Designing a minibinder for a biotin carboxyl carrier protein

The target is the biotin carboxyl carrier protein subunit of acetyl-CoA carboxylase from a Bacteroidota bacterium.

Target sequence: METEKKNKSLTIEGSKYLTHYTKKFKNRNQWVNPDERIIKAVLPGSIYKLSVKEGQKIKKGNTLFVYEAMKMRNHYIAPISGVIKKINVKEGQVFKKGEVLLEFE

Starting binder: DELAVIRRLLAQNERMLARIKALARRTGEGSEEFRDFLREARKWLNQIRQEARQAKTRRERIEVKQQFTMLLKFNKQMLAKIIAALQ

Predicted structure:
Amino acid sequence: METEKKNKSLTIEGSKYLTHYTKKFKNRNQWVNPDERIIKAVLPGSIYKLSVKEGQKIKKGNTLFVYEAMKMRNHYIAPISGVIKKINVKEGQVFKKGEVLLEFE
Amino acid sequence: DELAVIRRLLAQNERMLARIKALARRTGEGSEEFRDFLREARKWLNQIRQEARQAKTRRERIEVKQQFTMLLKFNKQMLAKIIAALQ
């Protein structure tokens, strides 16, 4: 079985080298297996504007949504390319840290 | 050293908040916006610092670094906003 590459968790931008091993290899390396297809809230906030729809093909770097935290708005940028599987939030919805906001296939 | 990265991110956030605070006072009665931001950002910084002290797994430390990095992004954005307001 080949390794799945790491999925980066919900990040702000810039690559974090959060790689993960996939199978029974030694894990003392910097291998990390976060699922980048799962987009989790890093801080609490609310959805100001959704920029994507379920089923839409997205390229890394495209905006997924605009959210508001600390009275400031920021674009959440897609960390990977892929197809949107599920959007777990609606515009105006308040979310907590760690809440799953959206998933890629 | 992963702990060194976390300590560096904490220090960056603290320096940024101190600079934001100093510049915000120069906006006069300034905006409640800047003071509200400082209050919330300090609250989050303290919470993330406590999580950093509790982090034992690689995943937990990764999440701590992500939180500090996102907070730093907001701090930089606010700093740019204050600087623009002072011009």
């Amino acid at each position: 079985m080949e390794t799945e590459k790491k999925n980066k968790s919900l990040t702000i931008e810039g690559s974090k080298y959060l790689t993960h091993y996939t199978k029974k290899f030694k894990n003392r390396n910097q291998w990390v297996n976060p699922d980048e297809r799962i987009i989790k809230a890093v801080l609490p906030g609310s959805i100001y504007k959704l920029s994507v729809k379920e089923g839409q093909k997205i390229k890394k770097g495209n905006t997924l949504f605009v959210y508001e935290a600390m009275k400031m708005r920021n674009h959440y940028i897609a960390p990977i390319s892929g197809v949107i599987k599920k959007i777990n939030v609606k515009e105006g919805q308040v979310f907590k840290k760690g809440e799953v906001l959206l998933e890629f296939e | 050293d992963e702990l060194a990265v976390i300590r560096r991110l904490l220090a960056q956030n603290e320096r940024m908040l101190a600079r934001i605070k100093a510049l915000a006072r120069r906006t006069g009665e300034g905006s409640e916006e800047f003071r509200d931001f400082l209050r919330e950002a300090r609250k989050w910084l303290n919470q993330i610092r406590q999580e950093a002290r509790q982090a034992k797994t690689r995943r937990e430390r990764i999440e701590v670094k992500q939180q500090f990095t996102m907070l730093l992004k907001f701090n930089k954005q606010m700093l740019a906003k204050i600087i623009a307001a002072l011009q």

All structures and outcomes here are computed predictions, untested by experiment.

Problem. The binder's Glu40 rests on target Met70, while its Gln77 lies against target Met72 and hydrogen-bonds to Asn74 and the Arg73 backbone. What does E40D+Q77R do?

Solution. The variant ranks level with the start, which remains the working design. Both new residues keep those contacts, though the binder shifts. Arginine, long and polar, can apparently do glutamine's job.

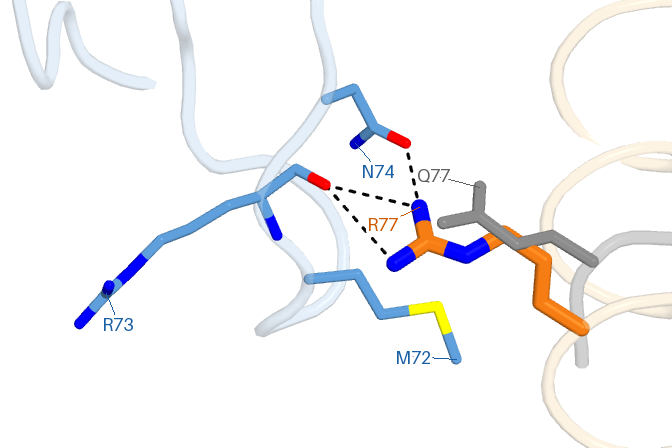
Q77R beside target Met72, Arg73 and Asn74, with the old side chain gray, the new one orange and target residues blue. In every panel, a dashed line is a polar contact in that particular model; the text counts only contacts that most of the models share.

Problem. Binder Trp44 covers target Leu43 and Pro44, and binder Met70 meets target Val42, Leu43 and Tyr67. How does W44L+M70W fare?

Solution. It ranks higher and becomes the working design. Leu44 touches target Pro44 and Met70, while Trp70 keeps methionine's partners and adds Tyr76. Redistributing bulk may suit this hydrophobic surface, but neither mutation can be credited alone.

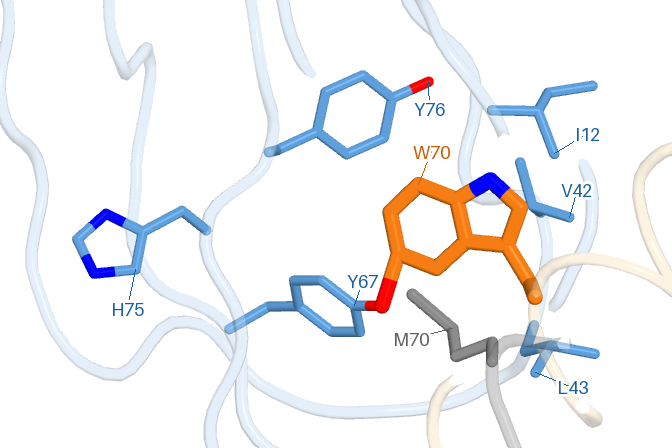
M70W with target Val42, Leu43, Tyr67 and Tyr76.

Problem. Binder Gln47 has no steady partner, whereas Phe74 spans target Leu43, Tyr67, Ala69, Met70, Met72 and Asn74. What follows from Q47E+F74I?

Solution. The ranking rises, and both mutations are carried forward. Glu47 also lacks a steady partner, and Ile74 touches only target Ala69, Met70 and Met72. A compact side chain may sit more comfortably here, though the contacts do not explain the gain.

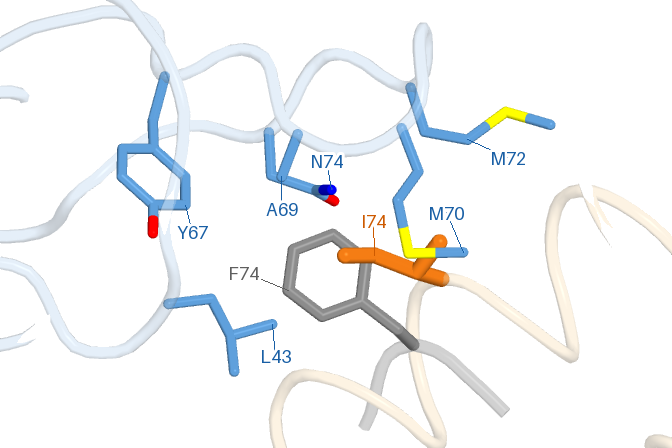
F74I with target Leu43, Tyr67, Ala69, Met70, Met72 and Asn74.

Problem. Binder Glu40 now only grazes target Met70, and Gln77 still engages target Met72, Arg73 and Asn74. What about E40D+Q77N?

Solution. This variant ranks far lower. Asp40 meets target Met70, but in a shifted pose Asn77 retains only the hydrogen bond to Asn74. Since E40D was tolerated earlier, the likelier cause is asparagine's shorter reach.

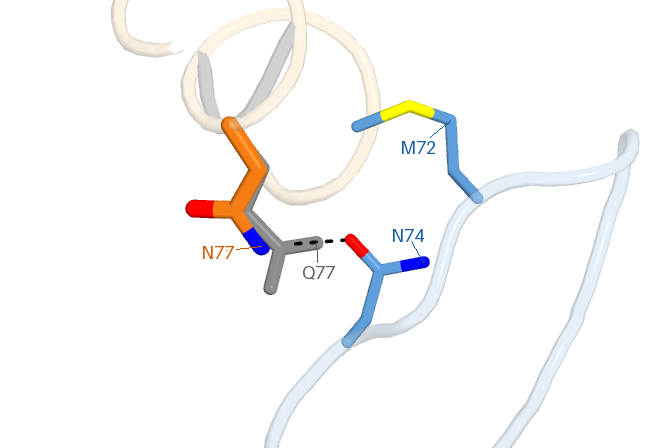
Q77N near target Met72 and Asn74, with the old binder laid onto the new pose.

Problem. With the same starting contacts, how does E40Y+Q77N compare with the working design?

Solution. Again the ranking is far lower. The binder moves, Tyr40 lies on target Met70, and Asn77 makes both hydrogen bonds but misses target Met72. Both asparagine variants lose that contact, suggesting that hydrogen bonds alone are insufficient here.

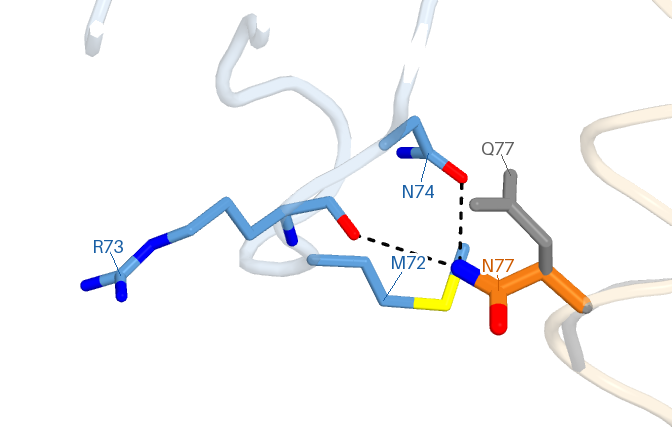
Q77N near target Met72, Arg73 and Asn74, with the old binder laid onto the new pose.

Problem. Binder Gln67 touches target Val42, Leu43 and Lys97, hydrogen-bonding to the lysine, and Met78 contacts target Met72. Where does Q67W+M78I rank?

Solution. Far lower, and the complex cannot be modelled with confidence. Tryptophan may crowd a site suited to a slim polar group, although Ile78 could also contribute.

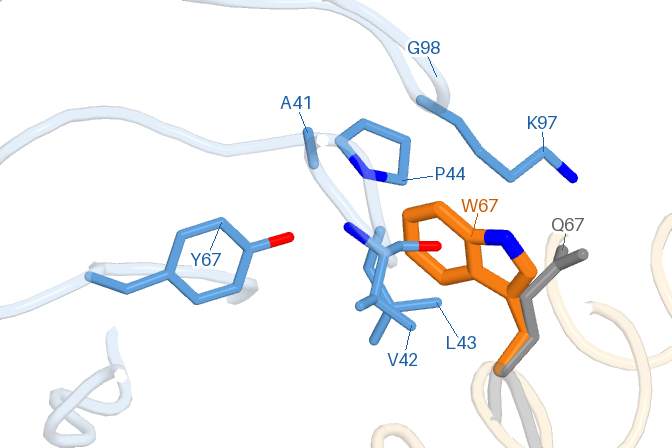
Q67W laid onto the earlier pose, near target Val42, Leu43 and Lys97.

Problem. Binder Leu44 sits on target Leu43 and Pro44, and Gln77 spans target Met72 to Asn74. What happens with L44Y+Q77V?

Solution. The variant falls far lower. As the binder shifts, Tyr44 adds target Met70, while Val77 keeps Met72 but loses both hydrogen bonds. Position 77 probably needs a polar tip as well as length, though the tyrosine may share responsibility.

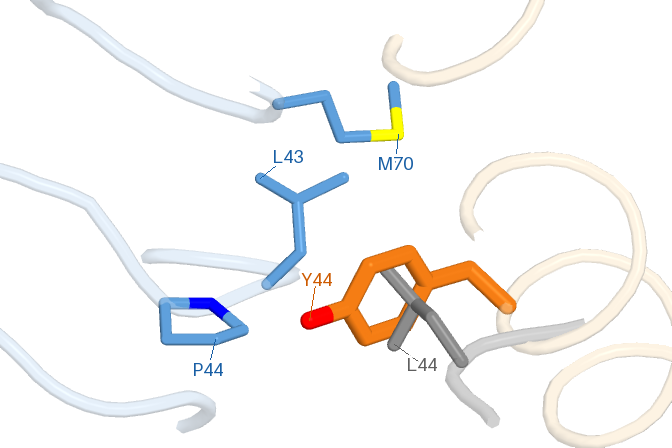
L44Y with target Leu43, Pro44 and Met70.

Problem. Binder Arg59 forms a salt bridge with target Asp35, and Leu44 covers target Leu43 and Pro44. What is the effect of L44A+R59E?

Solution. It ranks far lower. The pose changes, Ala44 only brushes target Leu43 and Met70, and Glu59 has no steady partner. Alanine is plausibly too small to cover this hydrophobic loop.

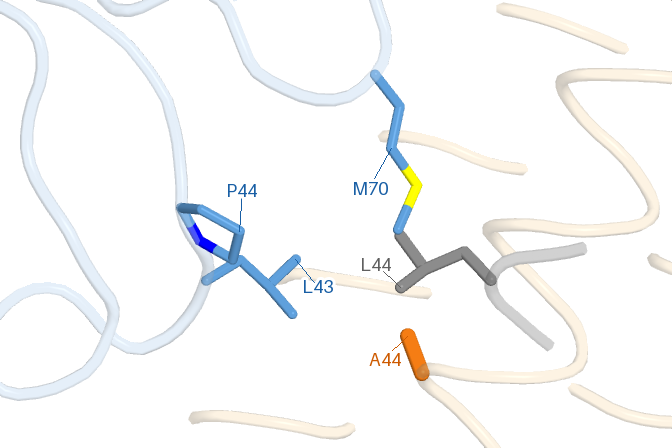
L44A with target Leu43, Pro44 and Met70.

Problem. Binder Glu51 pairs with target Lys97, and Gln66 skims target Val42. How does E51T+Q66A do?

Solution. It ranks lower. In a shifted pose, Ala66 still skims the valine, but neutral Thr51 hardly reaches the lysine. The lost salt bridge is the likely cost.

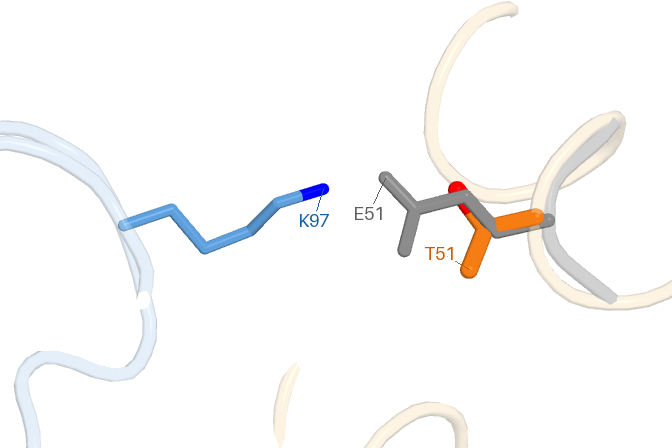
E51T near target Lys97, with the old binder laid onto the new pose.

Problem. Binder Glu40 grazes target Met70, and Ile74 nestles against target Ala69, Met70 and Met72. What comes of E40P+I74L?

Solution. A far lower ranking. The binder moves, Pro40 only grazes target Met70, and that methionine is Leu74's sole partner. Proline lacks the backbone hydrogen-bond donor a helix needs, so it may distort the second helix.

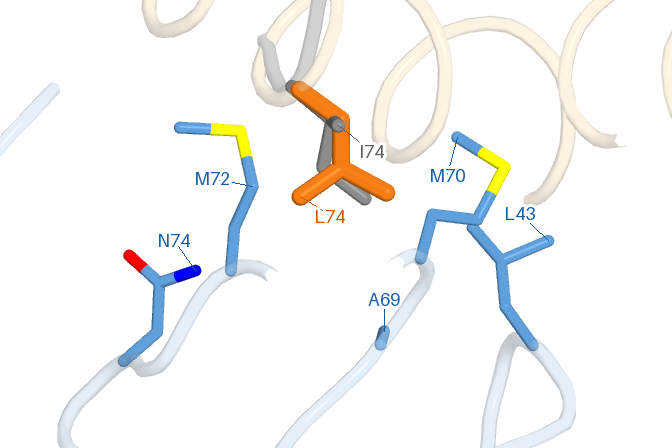
I74L near target Ala69, Met70 and Met72, with the old binder laid onto the new pose.

Problem. Given binder Glu51's salt bridge to target Lys97 and those same Ile74 contacts, what does E51D+I74L do?

Solution. The ranking holds about steady, and the working design stays. Despite a shift, Asp51 keeps the salt bridge and Leu74 touches target Met70 and Met72. Charge seems to matter more than length at 51, and leucine's acceptability here points to proline in the previous variant.

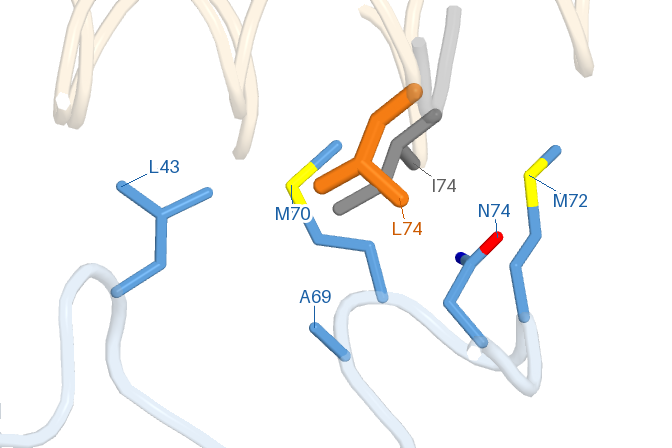
I74L with target Ala69, Met70 and Met72.

Problem. Binder Trp70 reaches target Val42, Leu43, Tyr67 and Tyr76, while Gln77 holds target Met72, Arg73 and Asn74. How does W70L+Q77R compare?

Solution. It ranks about the same and is not kept. Leu70 contacts only target Val42 and Leu43, and Arg77 preserves glutamine's interactions. The large ring appears dispensable.

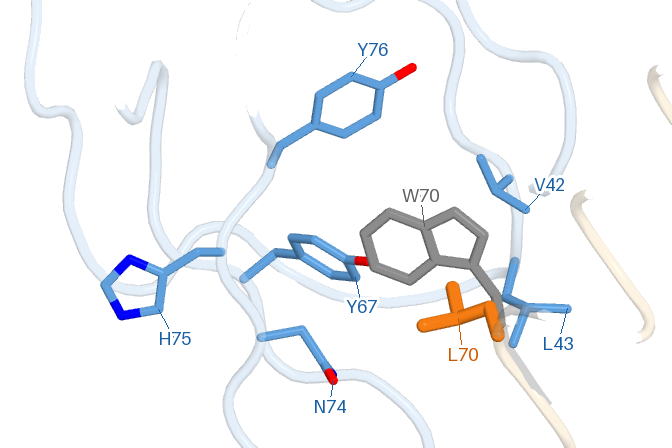
W70L with target Val42, Leu43, Tyr67 and Tyr76.

Problem. Binder Arg59 pairs with target Asp35, and Met78 leans on target Met72. What about R59Y+M78F?

Solution. This one ranks lower. The pose shifts, with Tyr59 scarcely touching the aspartate and Phe78 still on the methionine. A rigid ring may fit less well than flexible methionine, but the two mutations cannot be separated.

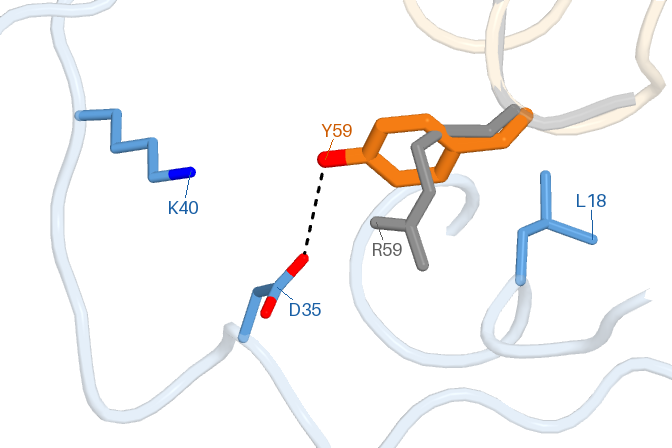
R59Y near target Asp35 and Lys40, with the old binder laid onto the new pose.

Problem. Binder Gln67 lies by target Val42 and Leu43 and hydrogen-bonds to Lys97, while Lys81 brushes target Met72. How does Q67M+K81L fare?

Solution. It ranks far lower, with no reliable placement of the binder. Methionine is close to glutamine in size but lacks its amide. Both replacements at 67 thus suggest that the amide matters, although neither is tested alone.

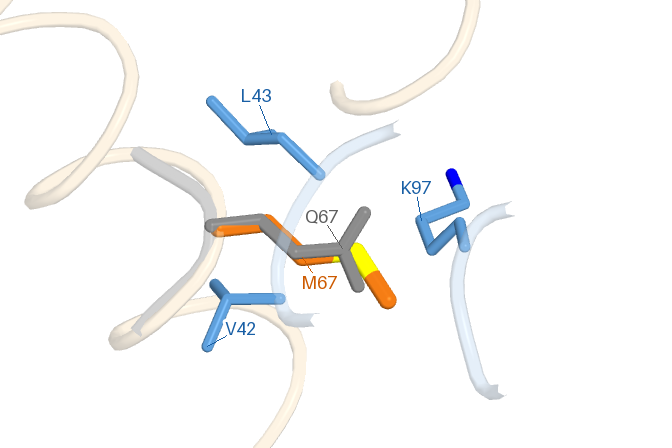
Q67M laid onto the earlier pose, near target Val42, Leu43 and Lys97.

Problem. Binder Phe37 touches target Met70, and Leu44 touches target Leu43 and Pro44. What results from F37Y+L44W?

Solution. The variant lands far lower. Tyr37 keeps its partner and Trp44 adds target Met70, but the binder shifts and its Gln67 leaves target Leu43. Leucine's advantage over both aromatics and alanine hints that medium size suits position 44, though the hydroxyl at 37 may matter too.

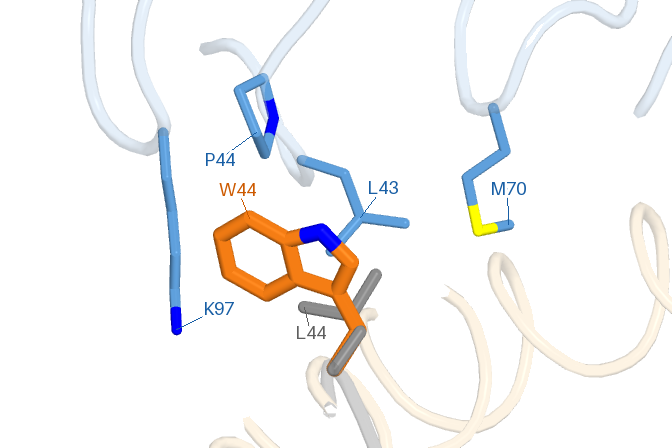
L44W near target Leu43, Pro44 and Met70, with the old binder laid onto the new pose.

Problem. Binder Arg59 bridges to target Asp35, and Trp70 contacts target Val42, Leu43, Tyr67 and Tyr76. Where does R59E+W70L rank?

Solution. Higher, making it the working design. Glu59 has no steady partner, Leu70 keeps all but Tyr76, and the shifted pose moves binder Leu44 from target Leu43 to Met70. The contacts do not explain the gain. They do suggest that the Asp35 bridge is expendable, which implicates Ala44 and Phe78 in the earlier losses.

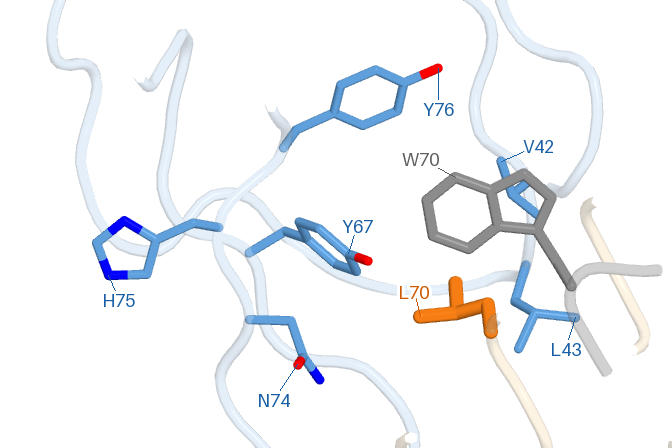
W70L with target Val42, Leu43, Tyr67 and Tyr76.

Problem. Binder Phe37 rests on target Met70, and Glu59 has no steady contact. What does F37M+E59R do?

Solution. The ranking is essentially unchanged, so the working design stands. In a shifted pose, Met37 meets target Lys71 and Met72, and Arg59 sits near the like-charged target Lys40. Neither charge at 59 seems essential.

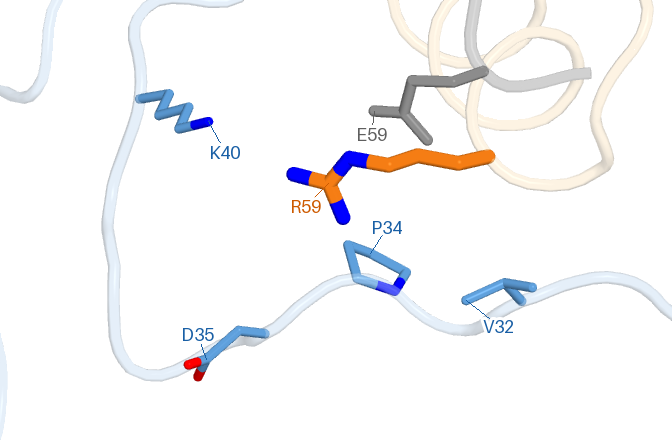
E59R near target Asp35 and Lys40.

The best design carries W44L+Q47E+R59E+M70L+F74I. It ranks far higher than the start, and its interface is predicted with confidence.

Final binder: DELAVIRRLLAQNERMLARIKALARRTGEGSEEFRDFLREARKLLNEIRQEARQAKTREERIEVKQQFTLLLKINKQMLAKIIAALQ

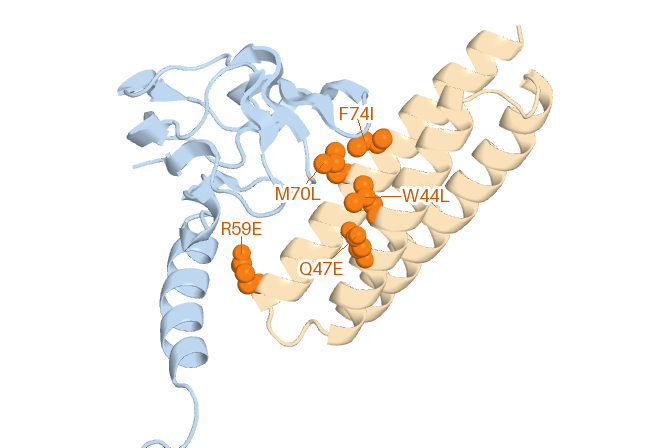
The final complex, with the target pale blue, the binder pale orange and side chains that differ from the start as orange spheres.

The predictions favor medium-sized hydrophobic side chains over the target's Val42, Leu43, Tyr67, Ala69, Met70 and Met72: leucine at binder positions 44 and 70, isoleucine or leucine at 74, and methionine at 78. Around these, they favor Gln67 and an acidic residue at 51 facing target Lys97, and a long polar side chain at 77 that lies on target Met72 while hydrogen-bonding to Arg73 and Asn74.

With the caution that every mutation comes paired with another, the predictions argue against short side chains at 77, replacing Gln67, losing the charge at 51, proline at 40, and alanine or aromatics at 44. Extra contacts alone do not reliably raise the ranking.